A binder to this site on a bacterial Nif11 domain-containing protein faces a problem of mixed chemistry. The largely helical surface presents leucine, methionine and phenylalanine side chains, which favor burial, close to acidic and basic groups, which are costly to take out of water. One binding face has to accommodate both.

The target sequence was: MRSAEVFVFKSILHLMKEDLKEEMLKKAKDGKLSCAEARQLAESLGLPYKEVGAAADELGIKIKDCQLGCF

The starting binder, a nanobody, was: EVQLVESGGGVVQPGGSLRLSCAASGFTVSYGLMYWYRQAAGIERELIASIIFNGITYYADSVKGRFTISRDNSENTMYLQMNSLRAEDTGLYYCVKATFEDFDPDTISEVWGQGTLVTVSS

Predicted structure:
Amino acid sequence: MRSAEVFVFKSILHLMKEDLKEEMLKKAKDGKLSCAEARQLAESLGLPYKEVGAAADELGIKIKDCQLGCF
Amino acid sequence: EVQLVESGGGVVQPGGSLRLSCAASGFTVSYGLMYWYRQAAGIERELIASIIFNGITYYADSVKGRFTISRDNSENTMYLQMNSLRAEDTGLYYCVKATFEDFDPDTISEVWGQGTLVTVSS
């Protein structure tokens, strides 16, 4: 990977992460996002579920209604 | 499995236009990080255009204003519209899909198409 491209990719990935956070804030209600909504967001954005979970942690958004907690 | 197939390359005169297509399978083109590289003889590959999941785009200065990256979700295809072509645009054009972890560029892993040849000559 050429050094100039490393900077471009760093910028691109930063923009991707910020966009994920914005989408999560739009969908969260009272600081909460359902597990189904979080999964749908990950799938619509082509991101691993763990990246969405990590972003929720950074924003202080709680993921609710997961299988273990919401049968 | 992720697979990418480029098409649309050919021979064109300077000032002409071509539209490259990148047909994808194994993922949806509206998601994640995708981009075009080009490689001319004897030169390192150049990242020329990128599109990401909300339609945010990047263009190298060498192509800005002349090339447009886009996608069509109904066809699961990414495009590169190339206008005002110049001799220096001659090369192999590759479609690429990237995966990454933790939004860390050091973790980028790429799947490449086979390339499509563009020749700009008078």
């Amino acid at each position: 990977m050429r050094s100039a491209e490393v900077f471009v990719f760093k910028s691109i990935l930063h923009l991707m992460k910020e966009d994920l956070k914005e989408e999560m804030l739009k969908k969260a209600k009272d600081g909460k996002l359902s597990c189904a909504e979080a999964r749908q967001l990950a799938e619509s954005l082509g991101l691993p579920y763990k990246e969405v979970g990590a972003a929720a942690d950074e924003l202080g958004i709680k993921i609710k209604d997961c299988q273990l907690g919401c049968f | 499995e992720v697979q990418l197939v480029e098409s649309g390359g050919g021979v064109v005169q300077p000032g002409g236009s071509l539209r490259l297509s990148c047909a994808a399978s194994g993922f949806t083109v509206s998601y994640g990080l995708m981009y075009w590289y080009r490689q001319a003889a004897g030169i390192e590959r150049e990242l020329i255009a990128s599109i990401i999941f909300n339609g945010i785009t990047y263009y190298a200065d060498s192509v800005k204003g002349r090339f447009t990256i886009s996608r069509d979700n109904s066809e699961n295809t990414m495009y590169l519209q190339m206008n005002s072509l110049r001799a220096e645009d001659t090369g192999l054009y590759y479609c690429v899909k990237a995966t990454f972890e933790d939004f860390d560029p050091d973790t980028i892993s790429e799947v490449w198409g086979q390339g499509t040849l563009v020749t700009v000559s008078s």

All structures were computed, and the effect of each change on binding was likewise calculated rather than measured. Each variant was built on the best design so far, called the template, and compared with it. Residues are numbered sequentially along each chain, not by an antibody scheme.

## Phe103Tyr

Phe103Tyr, in the binder's CDR3, was predicted to be damaging. The phenylalanine had rested against target Leu13, Met16, Lys17, Leu20 and Glu51, whereas the tyrosine variant could not be placed reliably. A hydroxyl may have been costly to bury in these largely nonpolar surroundings.

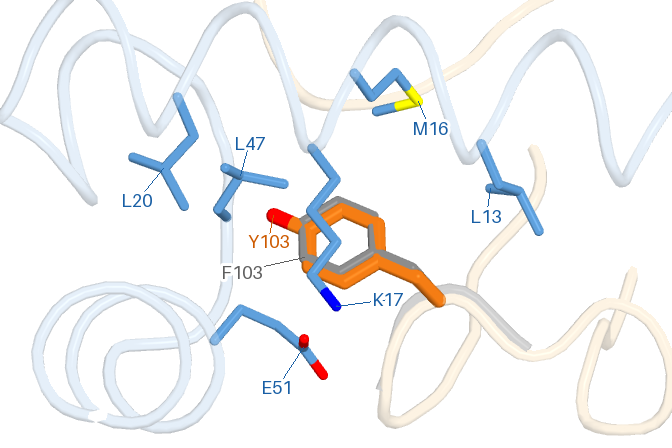
Phe103Tyr, with the old side chain in gray, the new one in orange, and target residues including Leu13, Met16 and Leu20 in blue. In every panel, a dashed line is a polar contact in that particular model; some don't hold up in repeat predictions, and the text doesn't count them.

## Tyr35Phe

In CDR1, Tyr35Phe was predicted to be damaging. The tyrosine had packed against target Phe9, and without its hydroxyl the model gave no dependable binding geometry. The ring alone was apparently insufficient, although that contact did not reveal why.

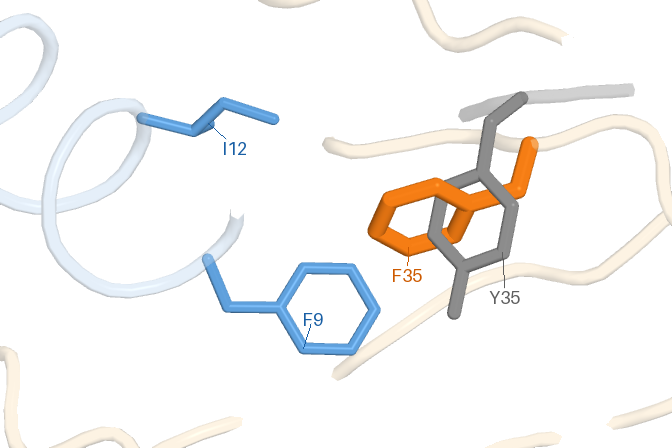
Tyr35Phe beside target Phe9 and Ile12.

## Tyr58Met

The CDR2 change Tyr58Met was predicted to be tolerated, leaving binding about the same. Methionine exchanged the tyrosine's contact with target Val8 for one with Ile12, while binder Leu33 and Glu101 gained contacts with target Ile12 and Lys50, respectively. One nonpolar contact seemed to substitute for another, and the starting design remained the template.

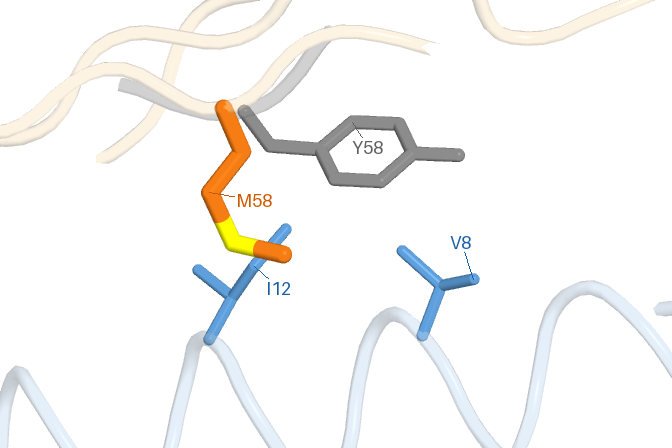
Tyr58Met with target Val8 and Ile12.

## Ile56Arg

Ile56Arg, also in CDR2, was predicted to be strongly advantageous. Isoleucine had made no consistent contact with the target, but arginine lay against target Leu15 and formed a salt bridge with Asp19. Its hydrocarbon stem and charged tip probably suited this pairing of a nonpolar residue with an acid. Although binder Tyr37 lost its hydrogen bond to target Glu5, the variant became the template.

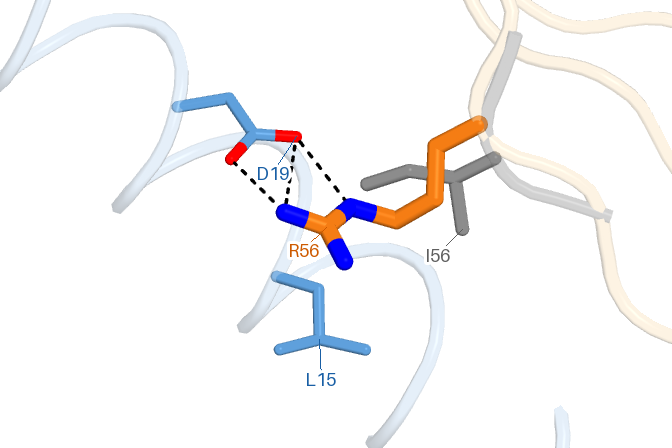
Ile56Arg with target Leu15 and Asp19.

## Phe53Tyr/Ile108Ala

Together, Phe53Tyr/Ile108Ala were predicted to be severely damaging. In the template, Phe53 of CDR2 touched target Met16, Asp19, Leu20 and Leu45, and Ile108 of CDR3 touched target Met1, Phe9 and Leu13. No reliable complex emerged for the variant. The added hydroxyl, the lost aliphatic bulk or both could have been responsible.

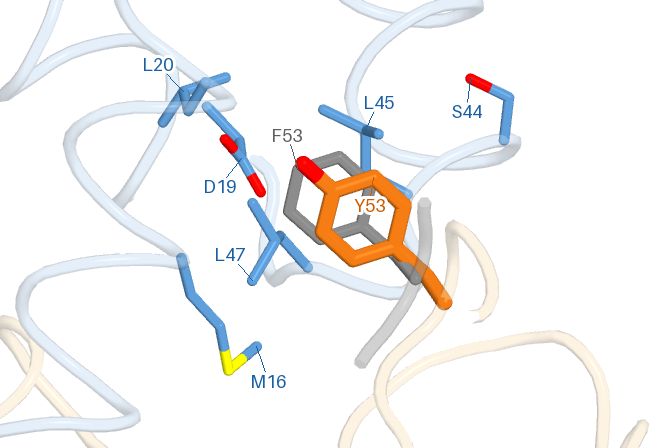
Phe53Tyr among target Met16, Asp19, Leu20 and Leu45.

## Ile52Phe

The prediction for Ile52Phe, in CDR2, was that it would be severely damaging. Isoleucine had contacted only target Met16, while phenylalanine also reached Ile12 and Leu15. The wider contact did not explain the loss, but the rigid ring may have been too bulky to sit comfortably against the helix.

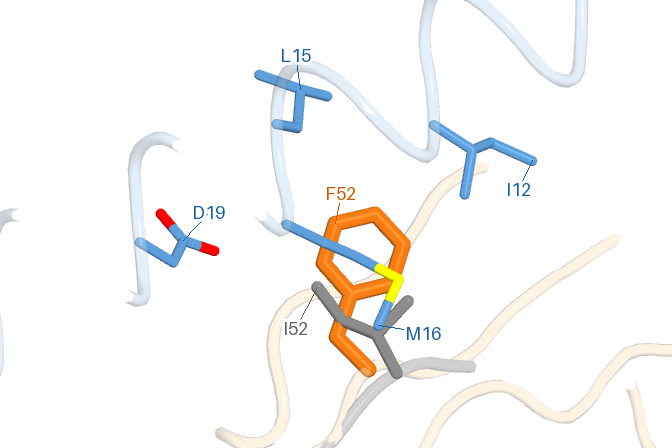
Ile52Phe beside target Ile12, Leu15 and Met16.

## Phe53Leu/Glu101Asp

Phe53Leu/Glu101Asp, spanning CDR2 and CDR3, was predicted to be highly damaging. Leucine kept the contact with target Leu45 but gave up Met16, Asp19 and Leu20, and binder Asn54 no longer packed against target Asp19. Aspartate preserved the glutamate's salt bridge to target Lys50, but lost the packing against it and lay near the like charge of target Glu51. Either change could have contributed, and new contacts from binder Phe100 and Phe103 to target Leu47 did not compensate.

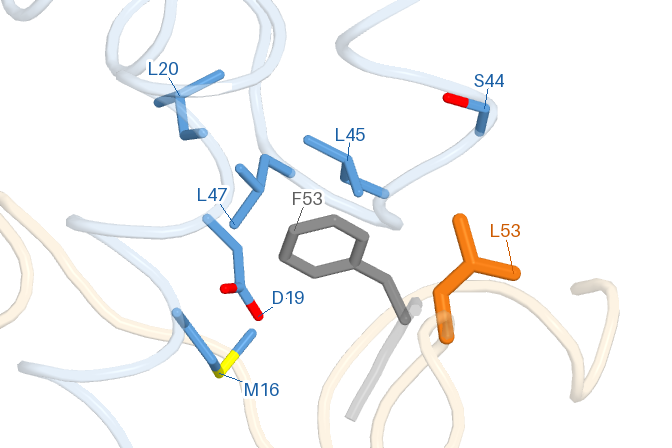
Phe53Leu with target Met16, Asp19, Leu20 and Leu45.

## Tyr35Phe with Arg56 present

On the template carrying Arg56, Tyr35Phe was predicted to be severely damaging. This time the complex could be modelled, and the ring still met target Phe9. Elsewhere, binder Tyr58 lost target Ile12 and binder Phe103 gained target Leu47. The hydroxyl thus appeared to matter in both backgrounds, perhaps by supporting the binder's own surface, since it showed no hydrogen bond to the target.

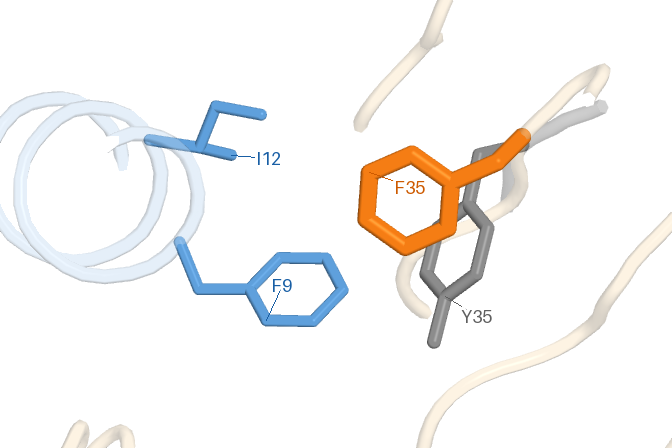
Tyr35Phe with target Phe9 and Ile12.

## Glu101Asp

Made alone, Glu101Asp was predicted to be highly damaging. The CDR3 glutamate had both packed against target Lys50 and paired with its charge, while the aspartate variant had no trustworthy placement. Because the charge was unchanged, the missing methylene group probably mattered for positioning the carboxylate.

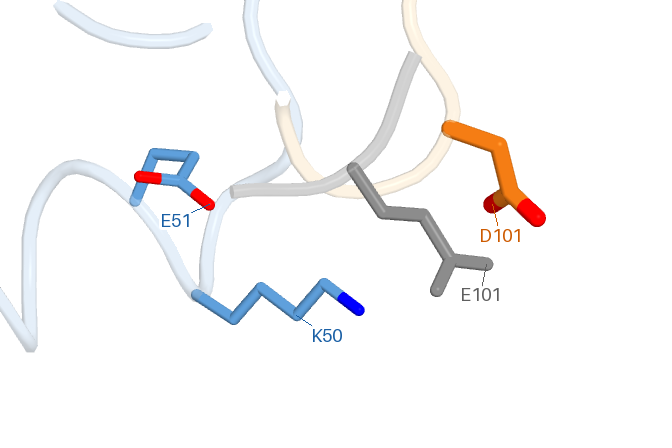
Glu101Asp near target Lys50 and Glu51.

## Phe53Trp

Enlarging the CDR2 ring through Phe53Trp was predicted to be damaging. Tryptophan retained contacts with target Asp19 and Leu45 but lost Met16 and Leu20, and binder Asn54 ceased to pack against target Asp19. The larger ring reached less of the nonpolar patch, suggesting that shape counted for more than size.

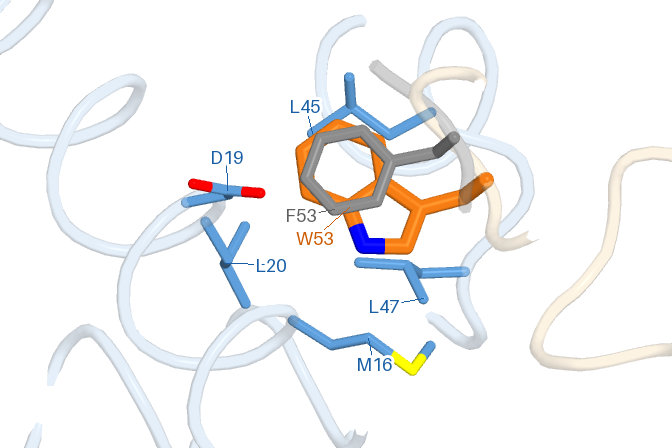
Phe53Trp among target Met16, Asp19, Leu20 and Leu45.

## Gly32Thr

Gly32Thr, in CDR1, was predicted to be damaging. Glycine had only grazed target Met16, Leu45 and Gly46, and threonine made no lasting contact, although binder Phe100 and Phe103 gained target Leu47. A side chain here may have altered the loop's conformation or hindered its close approach.

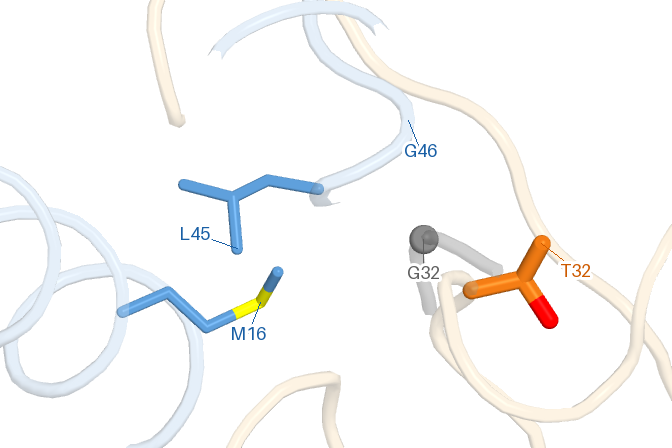
Gly32Thr near target Met16, Leu45 and Gly46.

## Ile52Met

Back in CDR2, Ile52Met was predicted to be damaging. Methionine kept the contact with target Met16 and added Ile12, and binder Leu33 gained target Phe9. As with phenylalanine, extra contacts brought no benefit. The smaller penalty was consistent with a flexible chain adapting more readily to limited room.

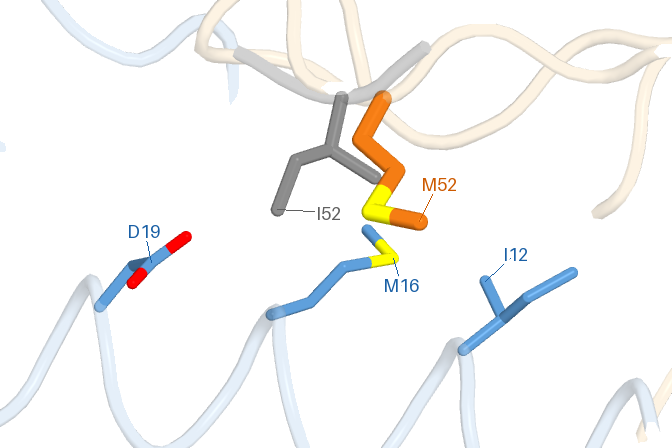
Ile52Met beside target Ile12, Met16 and Asp19.

## Asp102Glu/Ile108Met

The CDR3 pair Asp102Glu/Ile108Met was predicted to be advantageous. Asp102 had made a backbone hydrogen bond to target Glu51, but with the two negative charges close together. The longer glutamate instead packed against target Lys50 and formed a salt bridge with it. Methionine kept the isoleucine's contacts with target Met1, Phe9 and Leu13.

Binder Tyr37 also regained its hydrogen bond to target Glu5, and binder Leu33 and Phe100 picked up target Phe9 and Leu47, respectively. Better charge pairing was a plausible cause, but neither change was tested alone. Both passed into the template.

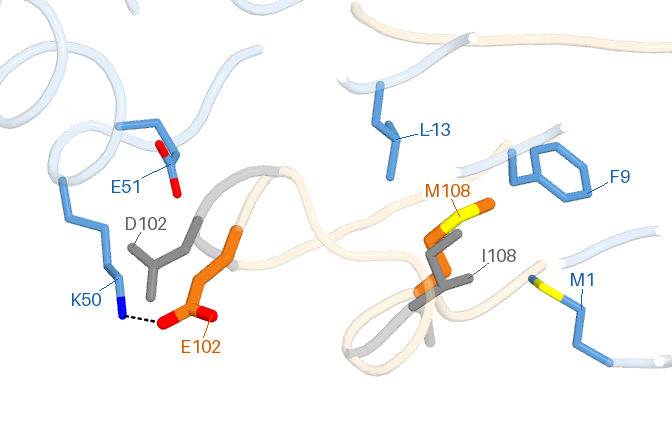
Asp102Glu/Ile108Met with target Met1, Phe9, Leu13, Lys50 and Glu51.

## Tyr35Ile/Glu101Asp

On this template, Tyr35Ile/Glu101Asp was predicted to be damaging. Isoleucine still touched target Phe9, but the binder's framework residue Tyr37 lost both its packing and its hydrogen bond with target Glu5. Glu101 had by now only brushed target Pro48, Lys50 and Glu51, whereas aspartate formed a salt bridge with Lys50 while sitting near the negative Glu51. Repulsion may have offset that bridge, though the effects of the two changes could not be separated.

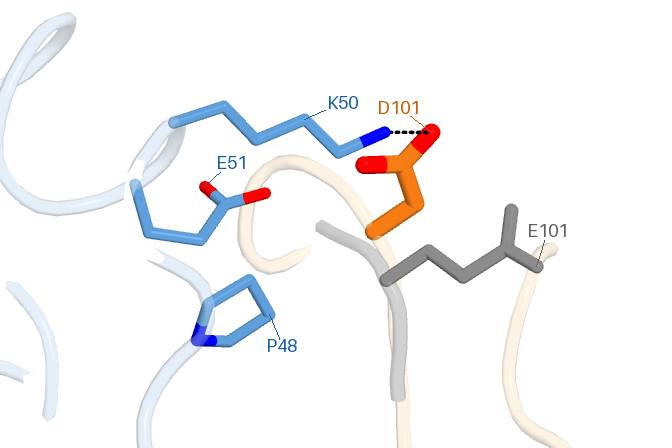
Glu101Asp beside target Pro48, Lys50 and Glu51.

## Tyr31Ser/Ile52Asp

Tyr31Ser/Ile52Asp, in CDR1 and CDR2, was predicted to be tolerated, with no clear net effect. Tyrosine had packed against target Ser44 and Gly46, while serine only skimmed that stretch. Aspartate maintained the isoleucine's contact with target Met16 despite lying near the like-charged Asp19, and binder Tyr37 lost its hydrogen bond to target Glu5. These contacts did not explain the neutral result, and one change may have masked the other. Neither was carried forward.

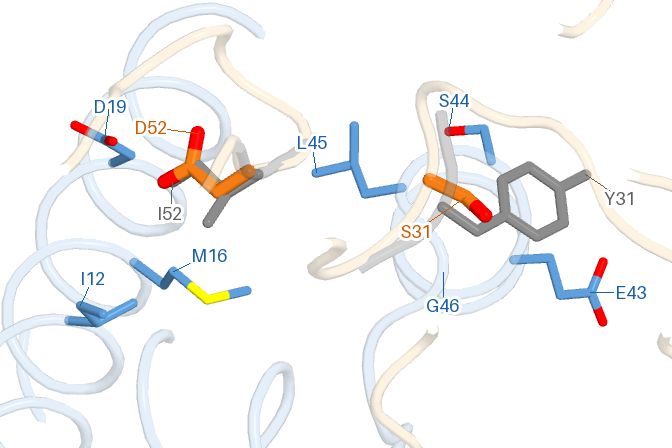
Tyr31Ser/Ile52Asp with target Met16, Asp19, Ser44, Leu45 and Gly46.

## Tyr31Thr

The single change Tyr31Thr was predicted to be advantageous. Where tyrosine had met target Ser44 and Gly46, threonine packed against Leu45 and Gly46. Its compact, branched side chain may have fitted the end of this helix better than the ring, while offering a methyl group that serine lacked. This variant became the template.

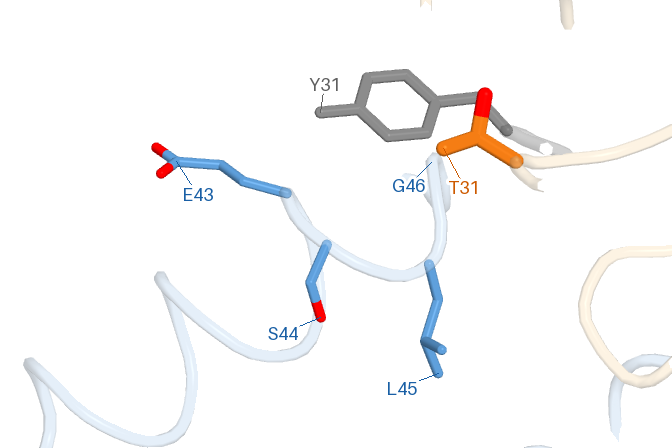
Tyr31Thr beside target Ser44, Leu45 and Gly46.

## Phe53Val

Phe53Val was predicted to be severely damaging. The template's CDR2 ring had spanned target Met16, Asp19, Leu45 and Leu47, and with valine no convincing arrangement of the complex was found. Valine was probably too short to cover this patch, which leucine and tryptophan had also matched only in part.

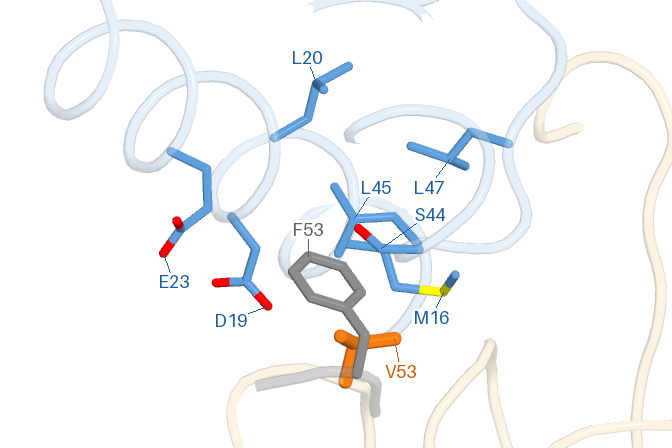
Phe53Val among target Met16, Asp19, Leu45 and Leu47.

## Gly32Asp/Phe103Tyr

In combination, Gly32Asp/Phe103Tyr were predicted to be highly damaging. In the template, Gly32 made a hydrogen bond from its own backbone to that of target Leu45. Phe103 packed against target Leu13, Met16, Lys17, Leu20, Leu47 and Glu51, with a backbone hydrogen bond to the last. The variant could not be positioned with confidence. Both sites had been sensitive to single changes, so both may have contributed.

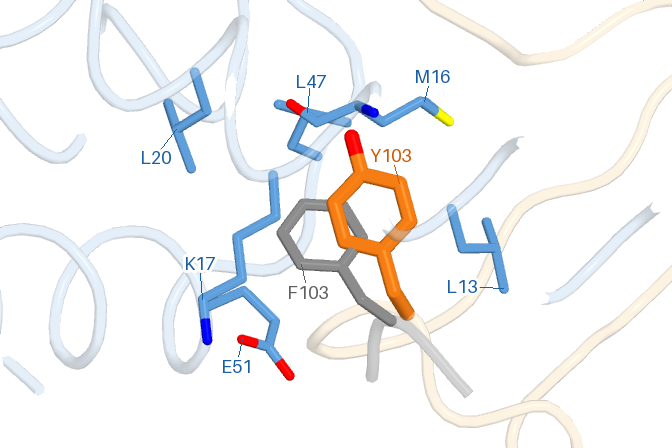
Phe103Tyr, with the variant laid onto the template's pose, among target Leu13, Met16, Lys17, Leu20, Leu47 and Glu51.

## The resulting design

The best design carried Tyr31Thr/Ile56Arg/Asp102Glu/Ile108Met. It was predicted to bind far better than the starting nanobody, and its interface was modelled with confidence.

Its sequence was: EVQLVESGGGVVQPGGSLRLSCAASGFTVSTGLMYWYRQAAGIERELIASIIFNGRTYYADSVKGRFTISRDNSENTMYLQMNSLRAEDTGLYYCVKATFEEFDPDTMSEVWGQGTLVTVSS

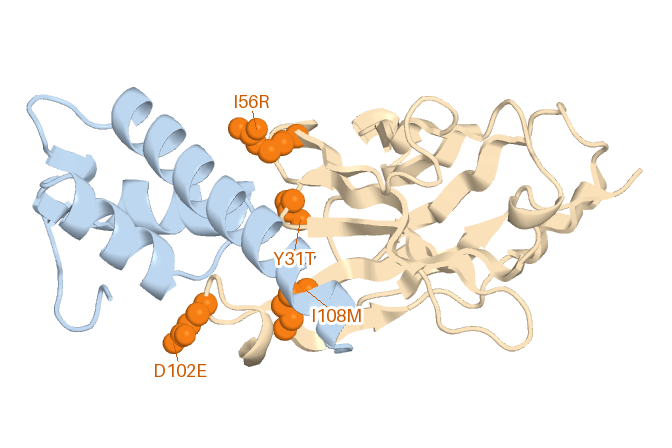
The whole final complex, with the target in pale blue, the binder in pale orange and the side chains that differ from the start as orange spheres.

For this target, the predictions favored a closely fitted nonpolar center. Binder Phe53, Phe100 and Phe103 gathered around target Met16 and the nearby leucines, while binder Leu33, Tyr35, Leu47, Pro105 and Met108 surrounded target Phe9. Phenylalanine was the best of the side chains tried at binder positions 53 and 103, as was tyrosine at 35. Position 58 accepted either tyrosine or methionine.

Around that center, they favored long charged side chains that reached an opposite charge: Arg56 for target Asp19 and Glu102, tested only alongside Met108, for target Lys50. Glutamate was also preferred to aspartate at binder position 101, and framework Glu44 and Arg45 paired with target Arg2 and Glu5. Where CDR1 approached target Leu45 and Gly46, the preference was for compact residues, threonine at 31 and glycine at 32.

The changes to avoid in the binder, on these predictions, were adding a side chain at 32, placing a longer or bulkier one at 52, resizing the ring at 53, shortening the acid at 101, adding a hydroxyl at 103 and removing the one at 35. Matching shape and well-placed charge appeared to serve this surface better than additional contacts alone.